A binder for this site on the SRCR domain-containing protein of the sponge Amphimedon queenslandica had to cover greasy helical side chains while accommodating the amides and charges around them. Burying hydrocarbon is generally favorable, but burying a polar group without a partner carries a cost. Computation, not experiment, supplied every structure and binding verdict here.

Target sequence: MAAPSNFTIIPSHSGNPNLTITIVWPETNIGVLAVVDCPCGTNGTSGGGKLQATRYCGGDFTNGAVWDAPDVMRCNFSDLARTICRLKDLPVGERVRELETLTSDSSALGPTEVAASVSVLVSATGELEGNITLTTTFLDTVDNILVVNQKVLQESQESSNTSSRILDA

Starting binder, a 69-residue helical minibinder: MTEKEKFLYSFSEKSSRILKDLRKQGNYEFLFPLIRLVLKVQDAYSNEDDSEFDKVKKALKKLIKEYEN

This is the structural model for those sequences.
């Protein structure tokens, strides 16, 4: 006995319906934990990323299958991370240019935004040849991401008073 | 801060400096392999893929050492 396919809506933080995340639950048997990847989650390496939503199919054979409350908190990305992820739907020129703009303020970027940005940059790497302007924008975007990592290290040193030596070349 | 986070964050400064130098030189043959590894190590960290992180970390250290020599 199985619960029919269902969905869970994760609204955007600003209320923008274009940034809504929809988790689609497949038809699932009683006693099974449904596991689905977060839309716009990071991927591309072995180990099956930790960004997943889950939902237990409860109930019994007498009273039928009943979906439990879903656990979708790991998919509740910031509106900025959702915006970055959707850039993959754009042509490579606009994709890279928009990403450079969105990453230019390093103080607005956290780990989720960095992960989404890396995914977008990887999507563009095979499409840069022969376009100097696009390549320049791509490299500027890479630098924006590296600046975020440098700021996190600098803040850690200042707050902890721990001498975490940065290796010189 | 974990050992992976220490590597990732301190290495970002070194990588940025080297990337800046390579852009000034126009040395794209070294530049793009370095960028690919920088992106891969960040991606492995984000996905909590410890095996891939260690593999790419080794490759990245090796590439930097070759550049500096």
């Amino acid at each position: 006995m199985a619960a029919p396919s269902n969905f869970t809506i994760i609204p955007s933080h600003s209320g923008n319906p274009n940034l809504t995340i929809t988790i689609v639950w497949p038809e699932t048997n009683i006693g099974v934990l449904a596991v689905v990847d977060c839309p716009c989650g990071t991927n591309g390496t072995s180990g099956g990323g930790k960004l997943q939503a889950t939902r237990y199919c409860g109930g019994d054979f007498t009273n039928g299958a009943v979906w439990d409350a879903p656990d979708v908190m790991r998919c509740n990305f910031s509106d900025l991370a959702r915006t970055i992820c959707r850039l993959k739907d754009l042509p490579v020129g606009e994709r890279v240019r928009e990403l450079e703009t969105l990453t230019s303020d390093s103080s607005a970027l956290g780990p989720t935004e960095v992960a989404a940005s890396v995914s977008v940059l990887v999507s563009a790497t095979g499409e840069l040849e022969g376009n100097i302007t696009l390549t320049t924008t791509f490299l500027d975007t890479v630098d924006n991401i590296l600046v975020v990592n440098q700021k996190v290290l600098q803040e850690s040193q200042e707050s902890s008073n721990t001498s975490s030596r940065i290796l010189d070349a | 801060m974990t050992e992976k986070e220490k590597f990732l964050y301190s290495f970002s400064e070194k990588s940025s400096r080297i990337l800046k130098d390579l852009r000034k030189q126009g040395n794209y043959e070294f530049l793009f392999p370095l960028i690919r590894l920088v992106l891969k190590v960040q991606d492995a960290y984000s996905n909590e893929d410890d095996s891939e992180f260690d593999k790419v970390k080794k490759a990245l250290k090796k590439l930097i050492k070759e550049y500096e020599n």

Mutations always refer to the binder. Each trial was made on, and compared with, the reference: the best design up to that point.

## Trial 1: Y9D+D49L

Y9, on the binder's first helix, packed against target N149, V152 and L153, while loop residue D49 grazed target S46. The variant ranked far lower, and no reliable pose emerged. Putting a short carboxylate against hydrocarbon probably hurt, though D49L may have contributed.

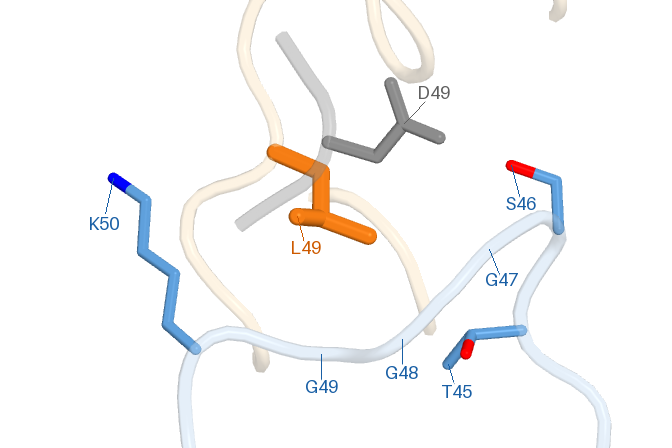
D49L near target T45 to K50, with the old side chain gray, the new one orange and target residues blue. Dashes in these pictures mark polar contacts in a single prediction; only those that persist from model to model count as bonds in the text.

## Trial 2: E13K+E68D

E13, on the first helix, brushed target Q150; E68, on the third, had no lasting contact. The ranking was essentially unchanged, so the reference stayed. K13 rested on Q150 and D68 remained uninvolved, suggesting that neither original side chain mattered much.

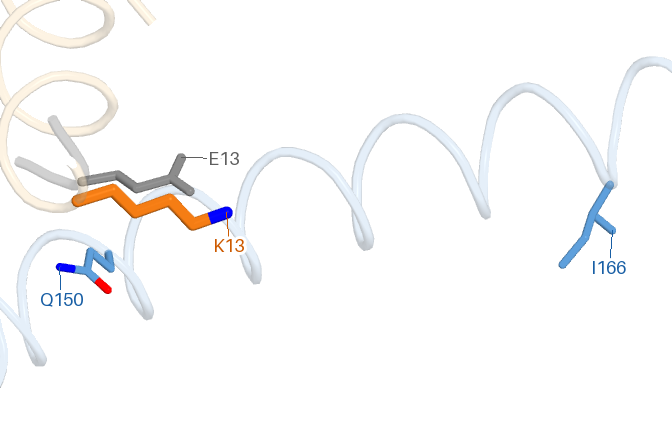
E13K with target Q150 and I166.

## Trial 3: N47E+K58A

N47, on the second helix, lightly touched target loop residues N43, T45, G49 and K50. K58, on the third, made no steady contact. This design was expected to be a stronger binder and became the reference. E47 skimmed more of the loop, adding target G41, T42 and L51, while A58 stayed clear. A negative charge near target K50 plausibly helped, but the mutations were not tested separately.

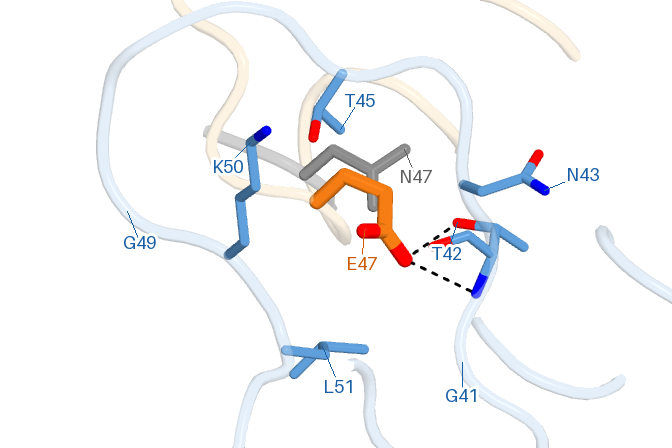
N47E with target G41, T42, N43, T45, G49, K50 and L51.

## Trial 4: Q42M+S46N

On the second helix, Q42 lay against target V118, and S46 barely reached target L51 and A115. The pair ranked much lower. M42 packed on target V118 and I145, N46 only grazed A115, and the binder shifted, losing first-helix contacts with target N149, S156 and I166 while gaining others with L146. Methionine's extra packing apparently could not pay for the rearrangement.

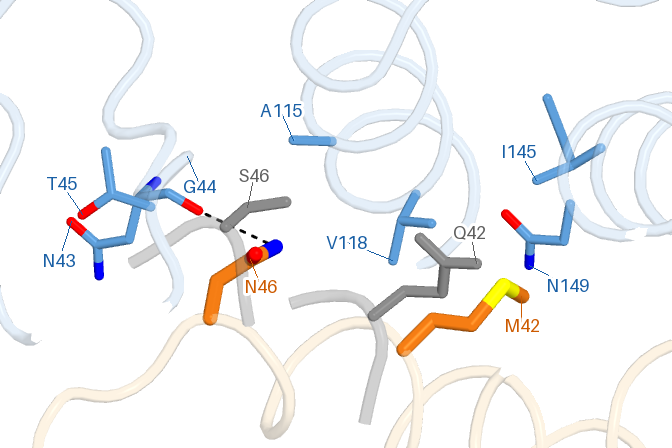
Q42M+S46N with target N43, G44, T45, A115, V118, I145 and N149.

## Trial 5: Y9S+V38S

Y9 covered target N149, V152 and L153, and second-helix V38 just touched target L146. The result was expected to be a far weaker binder, with no dependable pose. Two small hydroxyl side chains probably left the hydrophobic surface poorly covered.

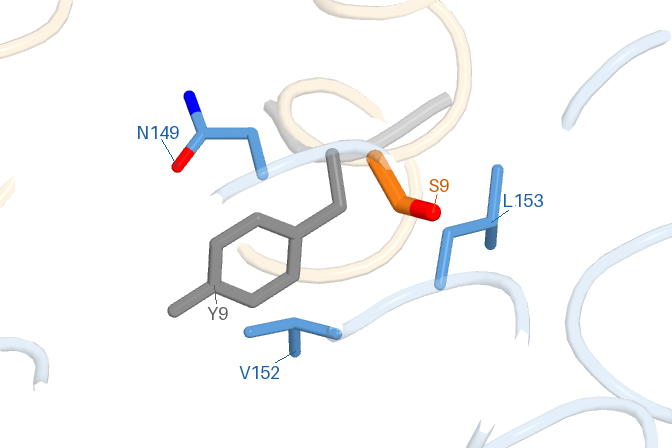
Y9S laid onto the earlier design's pose, with target N149, V152 and L153.

## Trial 6: I35H+E47N

I35, on the second helix, packed on target F138 and L139, while E47 skimmed the loop around target K50. The ranking fell sharply, and the binder could not be placed with confidence. Because the starting design had docked with N47, the likelier cause was polar histidine meeting an oily patch.

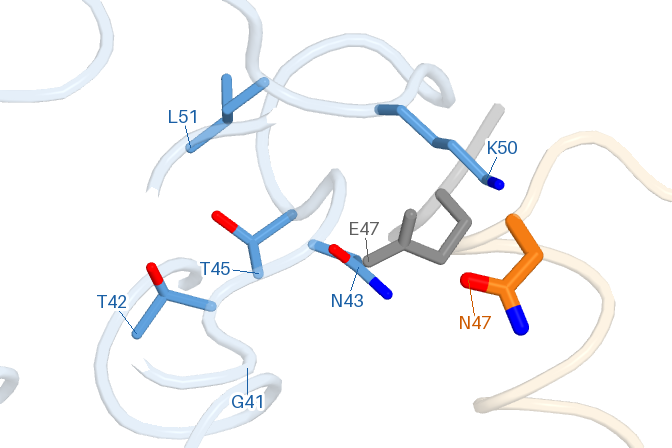
E47N with target G41, T42, N43, T45, K50 and L51.

## Trial 7: K6I+Y9T

On the first helix, K6 leaned on target I166 and Y9 on target N149, V152 and L153. This variant ranked far below the reference. I6 found no steady partner, T9 kept only L153, and in the shifted pose binder S16 lost its hydrogen bond to target Q150. Both replacements were shorter and probably lacked the necessary reach.

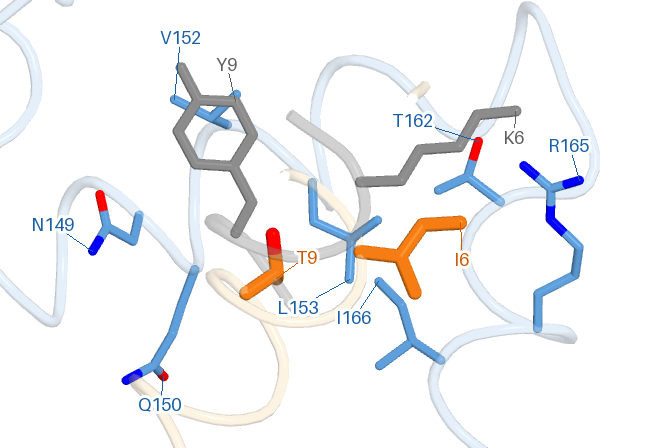
K6I+Y9T with target N149, Q150, V152, L153, T162, R165 and I166.

## Trial 8: R23I+E47N

R23, on the first helix, packed on target L139 and formed a salt bridge with target D140; E47 bordered the target loop. A much weaker binder was expected, and no trustworthy pose was found. Arginine offers both a hydrocarbon stem and a charged tip, whereas isoleucine cannot pair with aspartate. That loss probably mattered more than returning to N47.

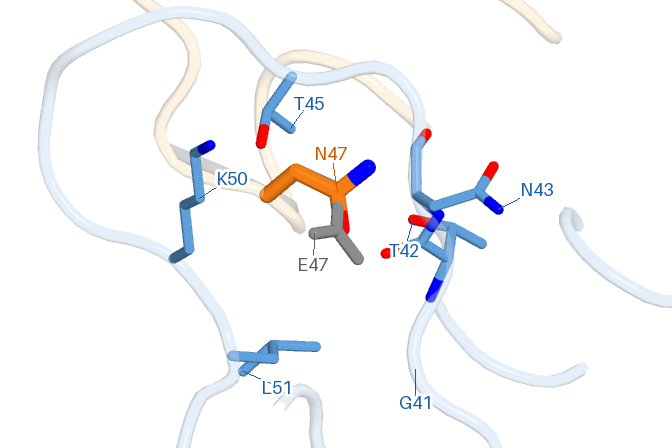
E47N laid onto the earlier design's pose, with target G41, T42, N43, T45, K50 and L51.

## Trial 9: S46N+E48G

S46 grazed target L51 and A115, and E48, in the loop after the second helix, formed a salt bridge with target R74. The design ranked far higher and became the reference, carrying N47E+K58A along.

N46 packed on target A115 and made a backbone-to-backbone hydrogen bond with target G49, which G48 lightly touched. The pose shifted: binder M1, Y9 and S12 gained contacts with target Q157, Q154 and Q150, respectively, while first-helix contacts with target N149, S156 and I166 disappeared. Glycine's flexibility may have let the backbones meet, outweighing the lost salt bridge. S46N had fared badly beside Q42M, so any benefit from it seemed to depend on context.

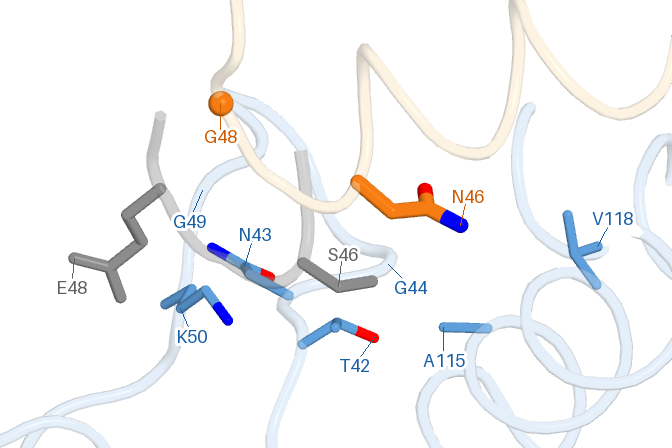
S46N+E48G with target T42, N43, G44, G49, K50, A115 and V118.

## Trial 10: Y9L+L39H

Y9 now rested on target L153 and Q154, and second-helix L39 on target L121. The variant ranked much lower and lacked a credible pose. Leucine kept hydrophobicity at position 9 but lacked the broad ring, while histidine brought polar atoms to a greasy surface. Either could have been responsible.

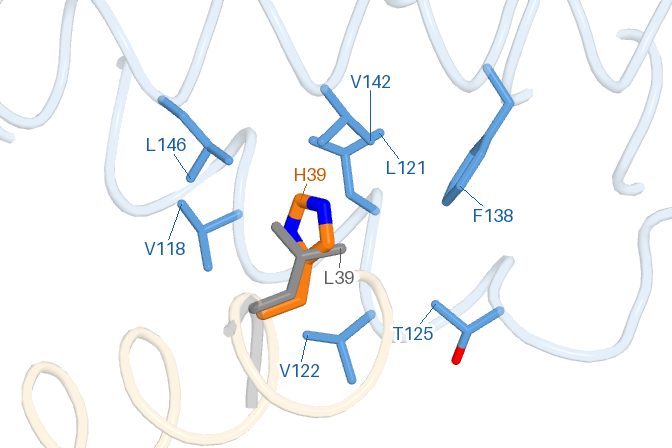
L39H laid onto the earlier design's pose, with target V118, L121, V122, T125, F138, V142 and L146.

## Trial 11: E5S+L39F

E5, on the first helix, brushed target T45 and G47, while L39 sat against target L121. This design was expected to be a far weaker binder. Yet S5 hydrogen-bonded to target Q157, and F39 reached target V118, L121, V142, I145 and L146. Binder V38 lost its packing on L146, hinting at crowding, but the contacts did not explain so large a drop.

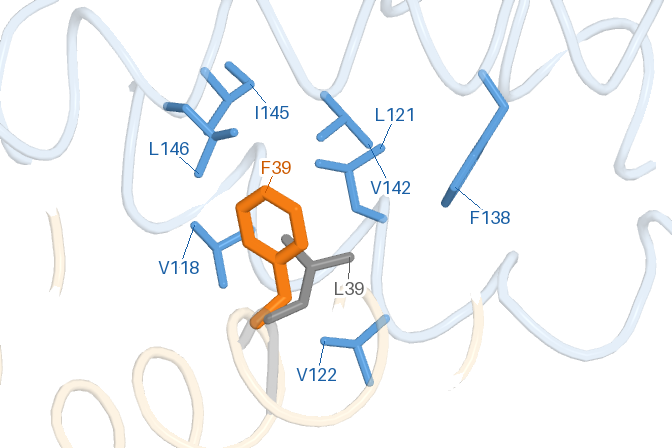
L39F with target V118, L121, V122, F138, V142, I145 and L146.

## Trial 12: L39V+G48E

L39 packed on target L121, and G48 lightly touched target G49. Together the mutations ranked far lower. V39 contacted target L121, V122 and F138, while E48 engaged target T45 and hydrogen-bonded to the backbone of target S46. The binder shifted, gaining a salt bridge from R36 to target E129 but losing packing on target V122, N149 and Q157. The shorter valine, the stiffer loop or both may have unsettled the fit.

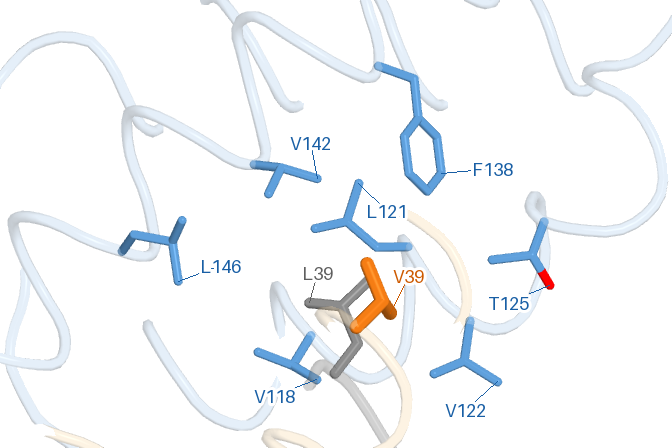
L39V with target V118, L121, V122, T125, F138, V142 and L146.

## Trial 13: L8M+Q42K

First-helix L8 packed on target L153; Q42 touched target V118 and hydrogen-bonded to target N149. The expectation was a much weaker binder. M8 barely reached L153, and K42 lay on target L146 and N149 without the hydrogen bond. As with methionine earlier, losing the amide at position 42 may have been costly, though L8M also loosened the packing.

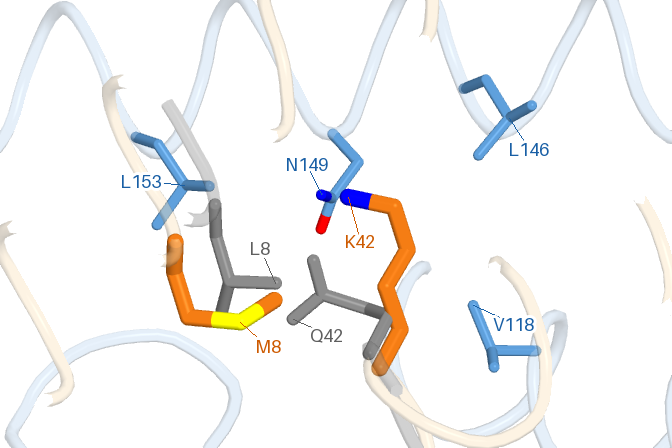
L8M+Q42K with target V118, L146, N149 and L153.

## Trial 14: E13S+L31P

E13 grazed target Q150, and second-helix L31 packed on target L139. The variant landed far lower in the ranking. S13 rested on Q150, P31 hardly touched L139, and first-helix contacts moved toward target N149 and V152. Proline was the likelier culprit, since it removed leucine's reach and cannot donate a helical backbone hydrogen bond.

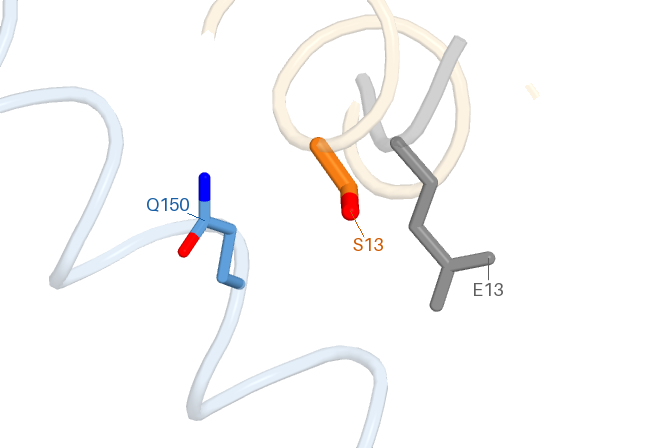
E13S with target Q150.

## Trial 15: E13K+E47D

E13 brushed target Q150, while E47 in this reference formed a salt bridge with target K50. The design ranked lower. K13 still only brushed Q150, and D47 touched K50 without the salt bridge. Since E13K had seemed harmless earlier, aspartate was probably too short to pair the charges.

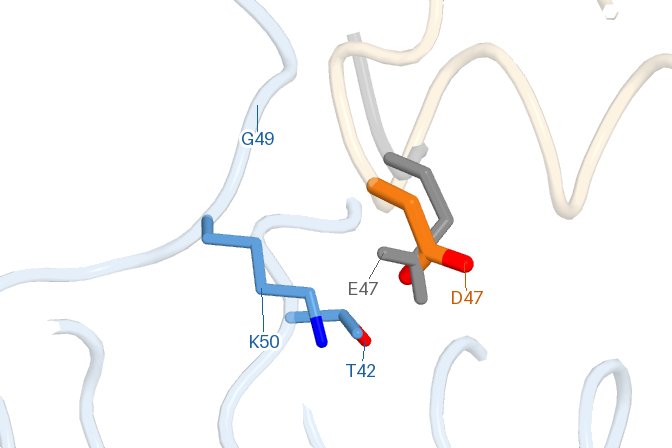
E47D with target T42, G49 and K50.

## Trial 16: M1I+V38S

M1, at the binder's tip, packed on target Q157, and V38 on target L146. A weaker binder was expected. I1 retained Q157, whereas S38 had no lasting contact, pointing to lost hydrophobic packing as the likely cost.

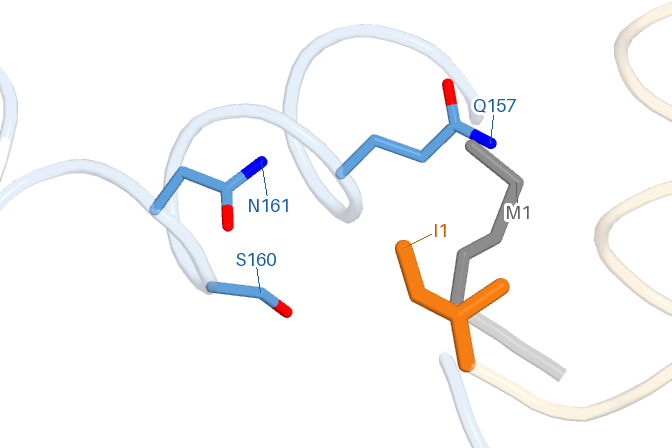
M1I with target Q157, S160 and N161.

## What this target wants

The best design came from trial 9 and carried S46N+N47E+E48G+K58A. It ranked far higher than the start, with a confidently predicted interface.

Final binder: MTEKEKFLYSFSEKSSRILKDLRKQGNYEFLFPLIRLVLKVQDAYNEGDDSEFDKVKAALKKLIKEYEN

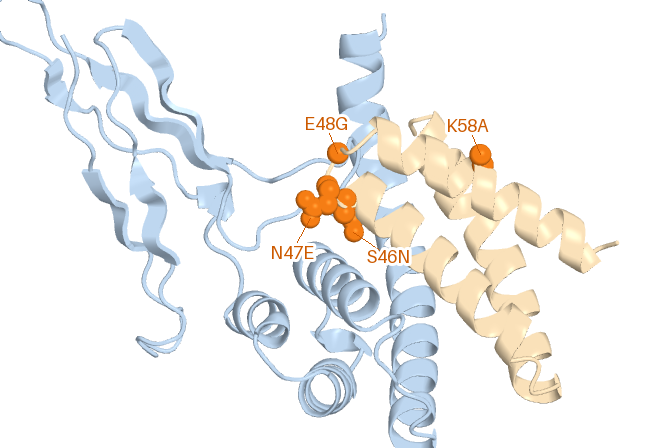
The final complex, with the target pale blue, the binder pale orange and side chains differing from the start as orange spheres.

Because mutations came in pairs, preferences at single positions remain inferences. The predictions favor a hydrophobic second helix, with L31 on target L139, F32 on target L128 and T135, I35 on target F138 and V142, V38 on target L146, and L39 on target L121. On the first helix, they favor leucine at 8 and a broad aromatic at 9, both covering target L153.

Around that core, they favor polar groups that reach their partners: R23 to target D140, Q42 to target N149, and E47 to target K50. N46 with a flexible G48 suited the approach to the target's glycine-rich loop.

They argue against polar residues in the core, proline at 31, smaller side chains at 9, and resizing the leucine at 39, even when a replacement touches more of the target.